# Binding a calponin-homology domain with a helical minibinder

This site on a calponin-homology (CH) domain-containing protein poses a problem of mixed chemistry. Its helices display isoleucine, leucine, methionine and aromatic side chains, while charged residues and loop backbone lie alongside. A binder has to cover the hydrophobic surface without leaving polar groups buried and unpaired.

Target sequence: MRVHKISNVNKALHYITSKGVKLVSIGAEEIVDGNAKMTLGMIWTIILRFAIQDISVEETSAKEGLLLWCQRKTAPYKNVNIQNFHISWKDGLGFCALIHRHRPELIDYGKLRKDDPMTNLNTAFDVAEKYLDIPKMLDAEDIVSTLRPDEKAIMTYVSCYYHAFSGKQKVQYHSVTTRPSQASRK

Starting minibinder, 67 residues: MTREEAIERFNELMDKLALEEDPEIHLLRGMIIQLFRQYEAAGDLKKMERLVVIMSVFVRMQEAKRQ

Modelled complex:
Amino acid sequence: MRVHKISNVNKALHYITSKGVKLVSIGAEEIVDGNAKMTLGMIWTIILRFAIQDISVEETSAKEGLLLWCQRKTAPYKNVNIQNFHISWKDGLGFCALIHRHRPELIDYGKLRKDDPMTNLNTAFDVAEKYLDIPKMLDAEDIVSTLRPDEKAIMTYVSCYYHAFSGKQKVQYHSVTTRPSQASRK
Amino acid sequence: MTREEAIERFNELMDKLALEEDPEIHLLRGMIIQLFRQYEAAGDLKKMERLVVIMSVFVRMQEAKRQ
């Protein structure tokens, strides 16, 4: 029943807003009326919040903290300059650098080329899936072909790296509440 | 995967989310089911599969918190 569906969606929007998430141009009627793009955007907003809510890097917001973590971990890599969660990741080297920084045996970083983003992205995605148990939630061709890749999707995926490398955990993706290891940064 | 495999896998993931106590997760589950049914009605297997992968990551994140 449309009225009942709208009421349920409004409860979700209210609950999310009560958590401090700012929602722009998304109403319950638009979601109920089947706007798939807006519905998917809301789903990503919620998933992202759960993915990063436990990230604590100094006194920053979770998003700023995750970005700072990426910047610090990739600082030794001259050809990586992470400034955002979209365009900075298109060449794939940021993902590879995060893996190499923590598990250098998994990627031969010196053989990667900035001008071959498909290889870089797929290398990182394959290694993360096989050795870090992070499913391939991003598509390399989509990232390369899109001028500005989806920020929420990239943040969610990068948060998987953050959780996998924080606290040096052995288990697959099961211990996501541990603090980031600041001692392993250089 | 086949259409039938995507539906079966999706339903398994939604059953796991139904066990969550967090009311926000229950509301998320409702929106995800609505979106998946839209893709299913459109015959858009690629988007159905993508949603299955995304939700498999989310379910694993929530399972990890219980350990």
């Amino acid at each position: 029943m449309r009225v009942h569906k709208i009421s349920n969606v409004n409860k979700a929007l209210h609950y999310i807003t009560s958590k401090g998430v700012k929602l722009v141009s998304i109403g319950a009627e638009e979601i109920v009326d089947g706007n798939a793009k807006m519905t998917l955007g809301m789903i990503w907003t919620i998933i992202l919040r759960f993915a990063i809510q436990d990230i604590s890097v100094e006194e920053t917001s979770a998003k700023e903290g995750l970005l700072l973590w990426c910047q610090r971990k990739t600082a030794p890599y001259k050809n990586v300059n992470i400034q955002n969660f979209h365009i900075s990741w298109k060449d794939g080297l940021g993902f590879c650098a995060l893996i190499h920084r923590h598990r250098p045996e998994l990627i031969d970083y010196g053989k990667l080329r900035k001008d071959d983003p498909m290889t870089n992205l797929n290398t990182a995605f394959d290694v993360a899936e096989k050795y870090l148990d992070i499913p391939k939630m991003l598509d390399a061709e989509d990232i390369v072909s899109t001028l500005r890749p989806d920020e929420k999707a990239i943040m969610t995926y990068v948060s998987c790296y953050y959780h996998a490398f924080s606290g040096k955990q052995k288990v697959q993706y099961h211990s996501v509440t541990t603090r980031p290891s600041q001692a392993s940064r250089k | 995967m086949t259409r039938e495999e995507a539906i079966e896998r999706f339903n398994e993931l939604m059953d796991k989310l139904a066990l969550e106590e967090d009311p926000e997760i229950h509301l998320l589950r409702g929106m995800i089911i609505q979106l998946f049914r839209q893709y299913e009605a459109a015959g858009d297997l690629k988007k159905m599969e993508r949603l299955v992968v995304i939700m498999s990551v989310f379910v694993r994140m929530q399972e990890a918190k219980r350990q």

All structures and outcomes described here are computed predictions that have not been verified by measurement.

The binder meets the target through its helices 2 and 3. Each design is made from, and compared with, the best one so far, called the reference.

## The end of helix 3 and the middle of helix 2

Grafting M61S onto helix 3 of the starting binder leaves its predicted grip about the same. Met61 rests against target Ala51, whereas the shorter serine finds no lasting partner. That contact appears to contribute little, and the reference keeps methionine.

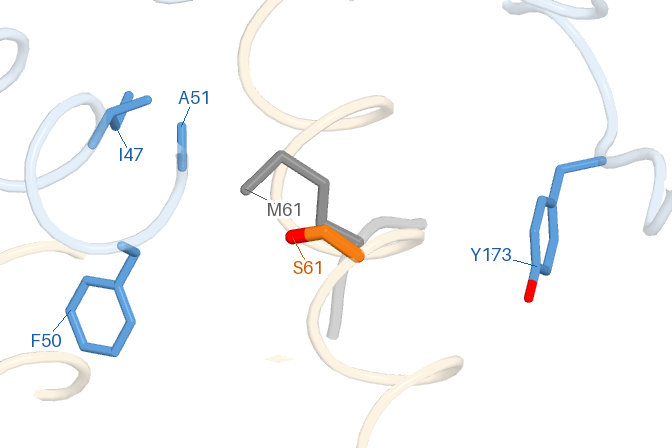
M61S with target Ile47, Phe50, Ala51 and Tyr173, showing the old side chain in gray, the new one in orange and the target's residues in blue. These views use one predicted model apiece and draw its polar contacts as dashes; the text goes by what most predictions agree on, which may be fewer bonds.

The modelled complex bearing I32A, in helix 2, is likely tighter than with the reference. Ile32 presses against target Ile43, which alanine only grazes. A smaller side chain may let the helices settle together more comfortably, and alanine also favors helix formation. This design becomes the reference.

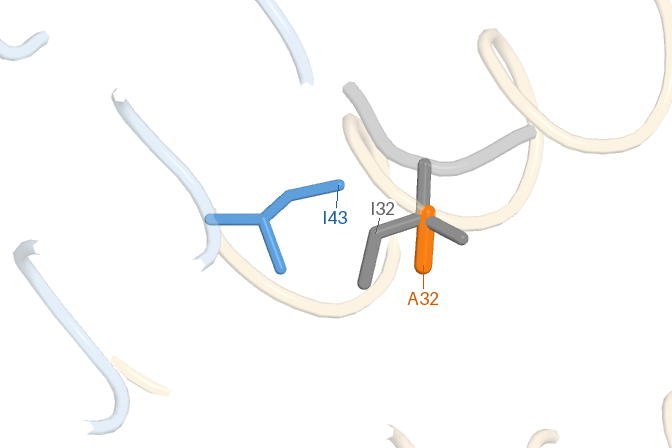
I32A beside target Ile43.

When it comes to M61R, predicted binding stays about where it was. Arginine trades methionine's packing against target Ala51 for glancing contacts with Phe50, Ala51, Asp54 and His163. Its charge finds no firm partner, and the substitution is not kept.

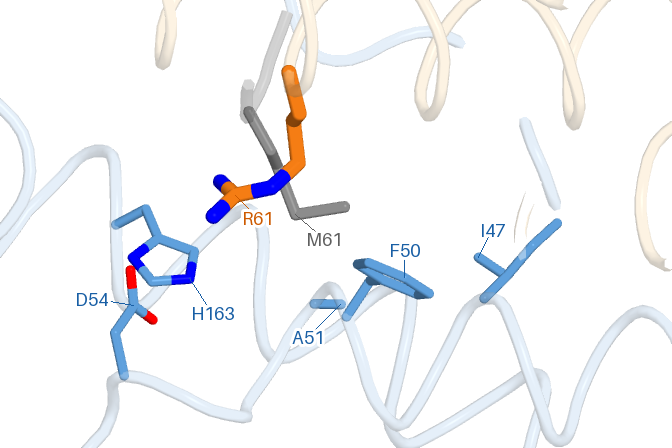
M61R among target Ile47, Phe50, Ala51, Asp54 and His163.

Should L35E be made in helix 2, recognition of the target is expected to deteriorate. Leu35 nestles among target Ala36, Thr39, Leu40 and Ile43. Glutamate instead lies against Met38, Thr39 and Ile43 and hydrogen-bonds to the Thr39 backbone. Placing a charge on this largely nonpolar patch probably costs more than that bond and some new packing elsewhere return, so Leu35 stays.

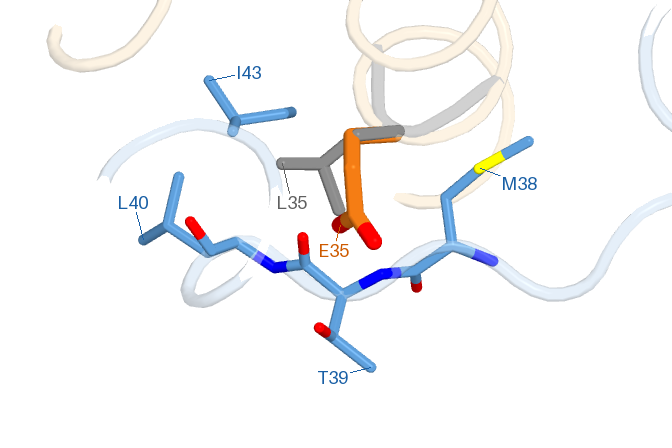
L35E with target Met38, Thr39, Leu40 and Ile43, the old binder overlaid on the new pose.

## Around target Phe50 and Ile47

It seems that Q62H, near the end of helix 3, is inconsequential for predicted binding. Glutamine and histidine both merely brush target Phe50. Binder Lys65 gains a hydrogen bond to the Phe50 backbone without evident benefit, and the reference stands.

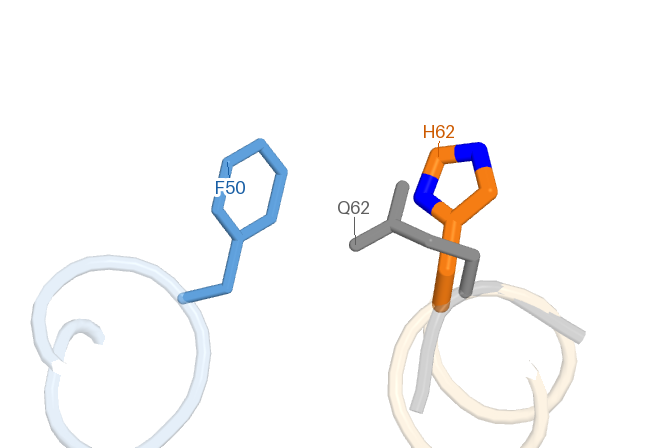
Q62H beside target Phe50, the old binder overlaid on the new pose.

Grafting E24D in helix 2 and M61R in helix 3 onto the reference leaves its modelled grip essentially unchanged. Asp24 preserves glutamate's salt bridge to target Arg49 and its contact with Phe50, while exchanging Ile46 for Tyr15. Arg61 still meets target Ala51, and adds a salt bridge to Asp54 and a hydrogen bond to the Phe50 backbone. Such polar bonds compete with water, which may explain the lack of gain. Neither substitution is kept.

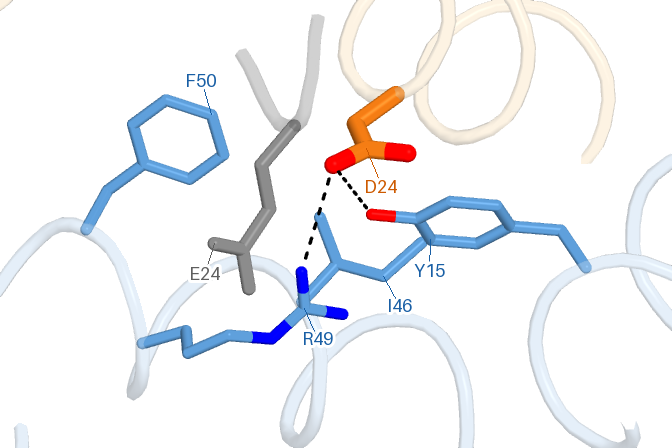
E24D with target Tyr15, Ile46, Arg49 and Phe50.

The complex bearing F58V, in helix 3, is predicted to be about as tight as the reference. Phe58 spans target Ile47 and Phe50, while valine reaches only Ile47, and binder Glu24 also loses touch with target Ile46. A smaller hydrophobic residue seems sufficient here, though the reference retains Phe58.

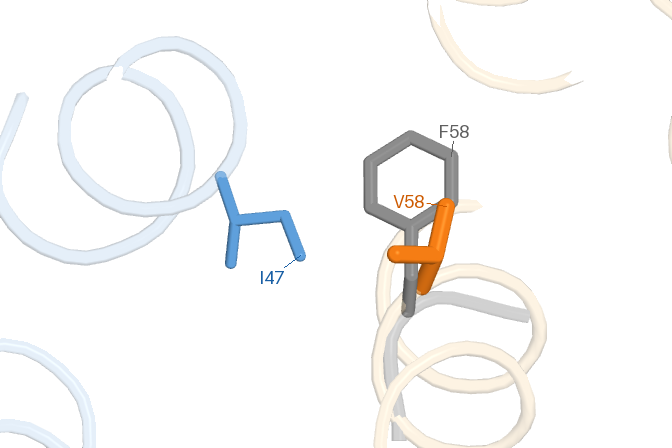
F58V beside target Ile47, the old binder overlaid on the new pose.

With M55Y, also in helix 3, computed binding gets worse. Met55 only skims target Ile43 and Ile47, whereas tyrosine sits against Ile43. The contacts alone do not explain the loss, although a rigid ring may be harder to accommodate than flexible methionine. Met55 stays.

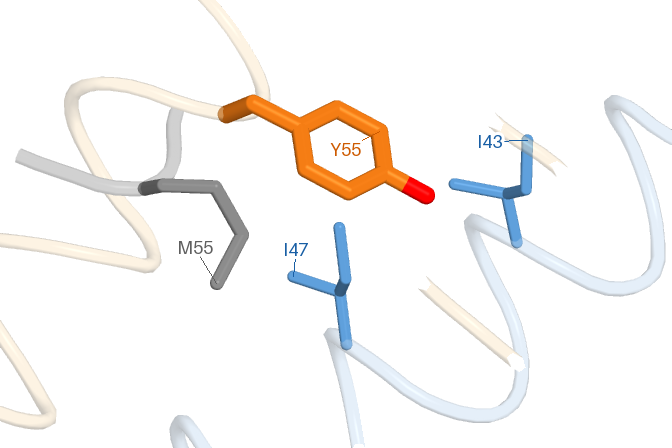
M55Y with target Ile43 and Ile47.

Should I25F be made in helix 2, recognition is expected to continue much as before. Both isoleucine and phenylalanine lean on target Phe50, so an aromatic partner apparently offers no advantage over an aliphatic one. The reference keeps Ile25.

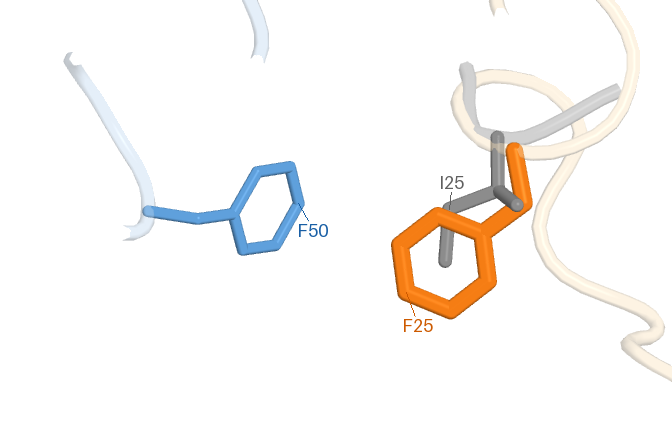
I25F beside target Phe50, the old binder overlaid on the new pose.

## Helix 2 along target Ile43 and Ile46

It seems that E24Q and L28Y, placed together in the reference, are highly unfavorable to predicted binding. Neutral Gln24 gives up the salt bridge to target Arg49 and the packing against Ile46 and Phe50, meeting Ile16 instead. Leu28 lies among target Ile43, Ile46 and Ile47, but tyrosine contacts Ile46 and Phe50, and binder Ile25 loses its hold on Phe50. This design alone cannot divide the blame between the two substitutions, and both are dropped.

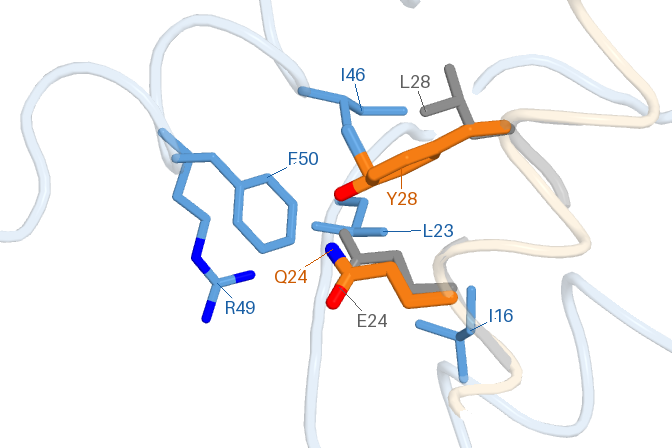
E24Q and L28Y with target Ile16, Leu23, Ile46, Arg49 and Phe50, the old binder overlaid on the new pose.

Grafting L35A onto the reference loosens its predicted grip. Alanine scarcely reaches target Thr39 and Ile43, and loses leucine's contacts with Ala36 and Leu40. Binder Gln38 and Tyr39 pick up target Ala36, apparently without making up the difference. Together with L35E, this suggests that the patch needs both bulk and nonpolar character, and Leu35 is retained.

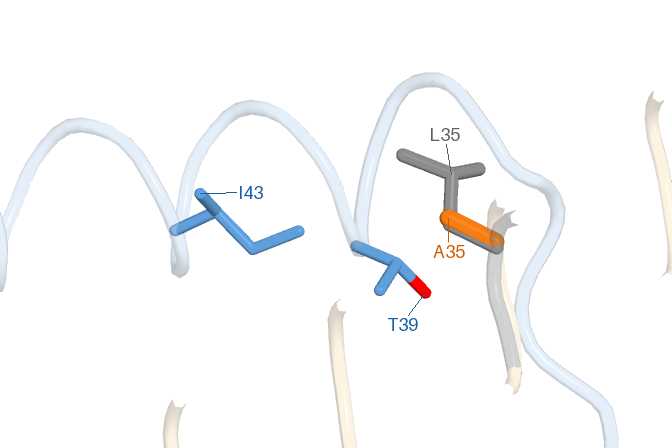
L35A with target Thr39 and Ile43, the old binder overlaid on the new pose.

The modelled complex bearing L28Y alone is likely far looser than with the reference. Of the target isoleucines that leucine touches, tyrosine keeps only Ile46. Binder Glu24 comes away from target Ile46 and Phe50, and Ile25 from Phe50, although binder Phe58 and Met61 gain contacts. The ring is probably too large for this spot and unseats the neighboring part of helix 2. L28Y is discarded, and it could by itself account for the loss seen when paired with E24Q.

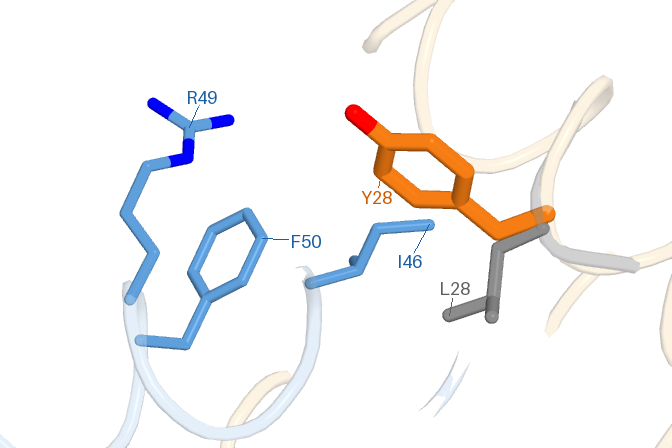
L28Y with target Ile46, Arg49 and Phe50, the old binder overlaid on the new pose.

As for L27Y, one position earlier, predicted binding stays roughly level. Leu27 makes only faint contact with target Ile46 in the reference, and tyrosine has no stable contact at all. There seems to be little to lose, and the reference is unchanged.

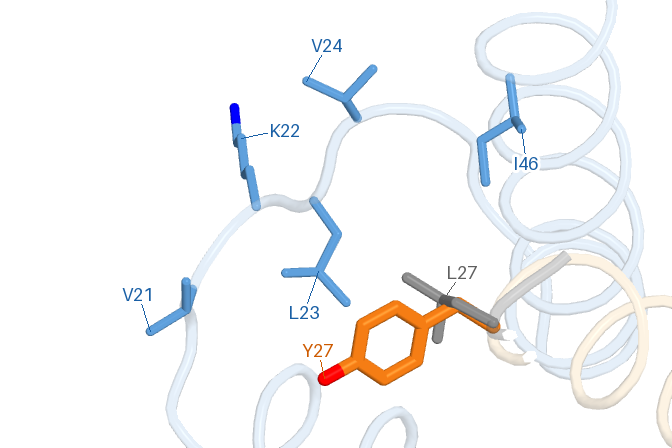
L27Y with target Val21, Lys22, Leu23, Val24 and Ile46.

Should L27I and L28A be made together, recognition is expected to improve. Ala28 keeps target Ile46 but gives up Ile43 and Ile47. Where Leu27 hardly reaches the target, Ile27 fits against Ala12, Tyr15, Ile16 and Ile46. Binder Gln34 also gains packing against target Ile31, and binder Arg50 engages Met137 and the Lys136 backbone. Shrinking position 28 may let its neighbor seat more fully, but neither substitution is tested alone. Both enter the new reference, alongside I32A.

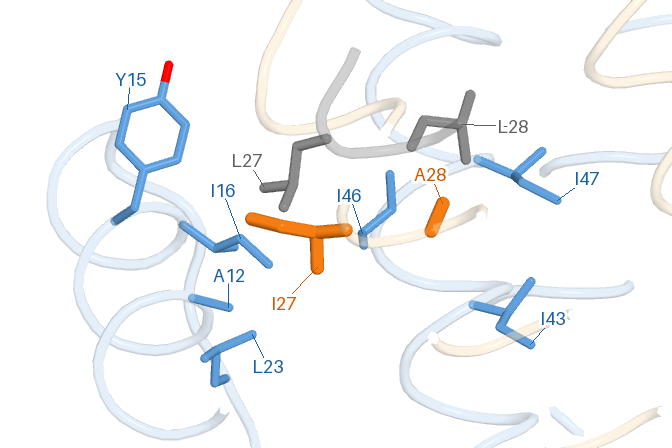
L27I and L28A with target Ala12, Tyr15, Ile16, Leu23, Ile43, Ile46 and Ile47.

## Helix 3 at the target's Pro135–Met137 loop

It seems that V53N, placed in helix 3 of this reference, is favorable to predicted binding. Val53 rests on target Pro135, Lys136 and Met137. Asparagine keeps Pro135 and Lys136 and adds a hydrogen bond to the Lys136 backbone, while binder Ile54 takes up Met137. Loops often leave backbone groups free to pair, so an amide plausibly suits this spot better than a hydrocarbon. The substitution is kept.

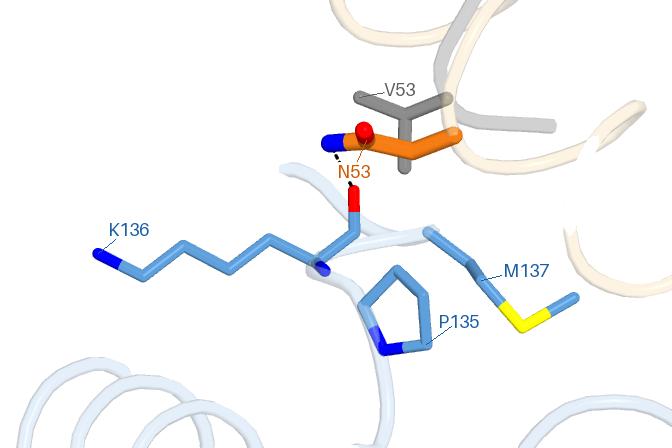
V53N with target Pro135, Lys136 and Met137.

## The whole interface

The best design overall carries L27I, L28A, I32A and V53N. It is predicted to bind far better than the starting binder, and its interface is modelled with confidence.

Final sequence: MTREEAIERFNELMDKLALEEDPEIHIARGMAIQLFRQYEAAGDLKKMERLVNIMSVFVRMQEAKRQ

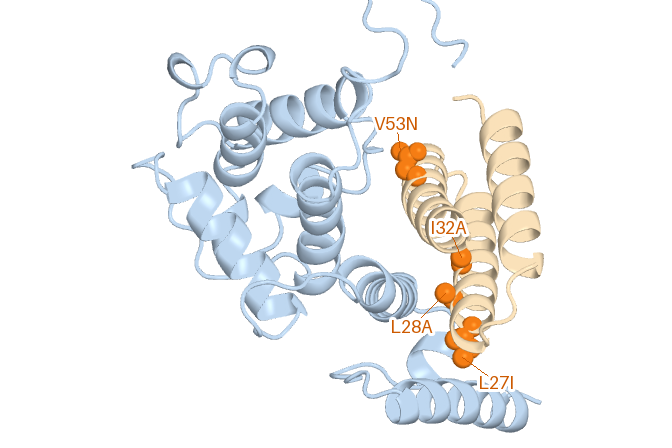
The final complex, with the target in pale blue, the binder in pale orange and the side chains that differ from the start as orange spheres.

The predictions favor a hydrophobic helix 2 with bulk in selected places. Binder Leu35 covers target Ala36, Thr39 and Leu40, Met31 meets Met42 and Ile43, and Ile27 reaches Ala12, Ile16 and Ile46. Alanine is favored at binder position 32 and, in combination with Ile27, at position 28. Hydrophobic side chains at binder positions 25, 54 and 58 cover target Trp44, Ile47 and Phe50, with some freedom of size at 25 and 58.

Around this core, the favored design pairs binder Asn53 with the target's Lys136 backbone and an acidic residue at position 24 with target Arg49. Binder Arg60 and Lys46 form salt bridges to target Asp133 and Asp139, though, like Met31 and Ile54, they are never varied. The substitutions tried at binder positions 61 and 62 make little difference. The predictions argue against glutamate or alanine at position 35, tyrosine at 55 and, most strongly, tyrosine at 28.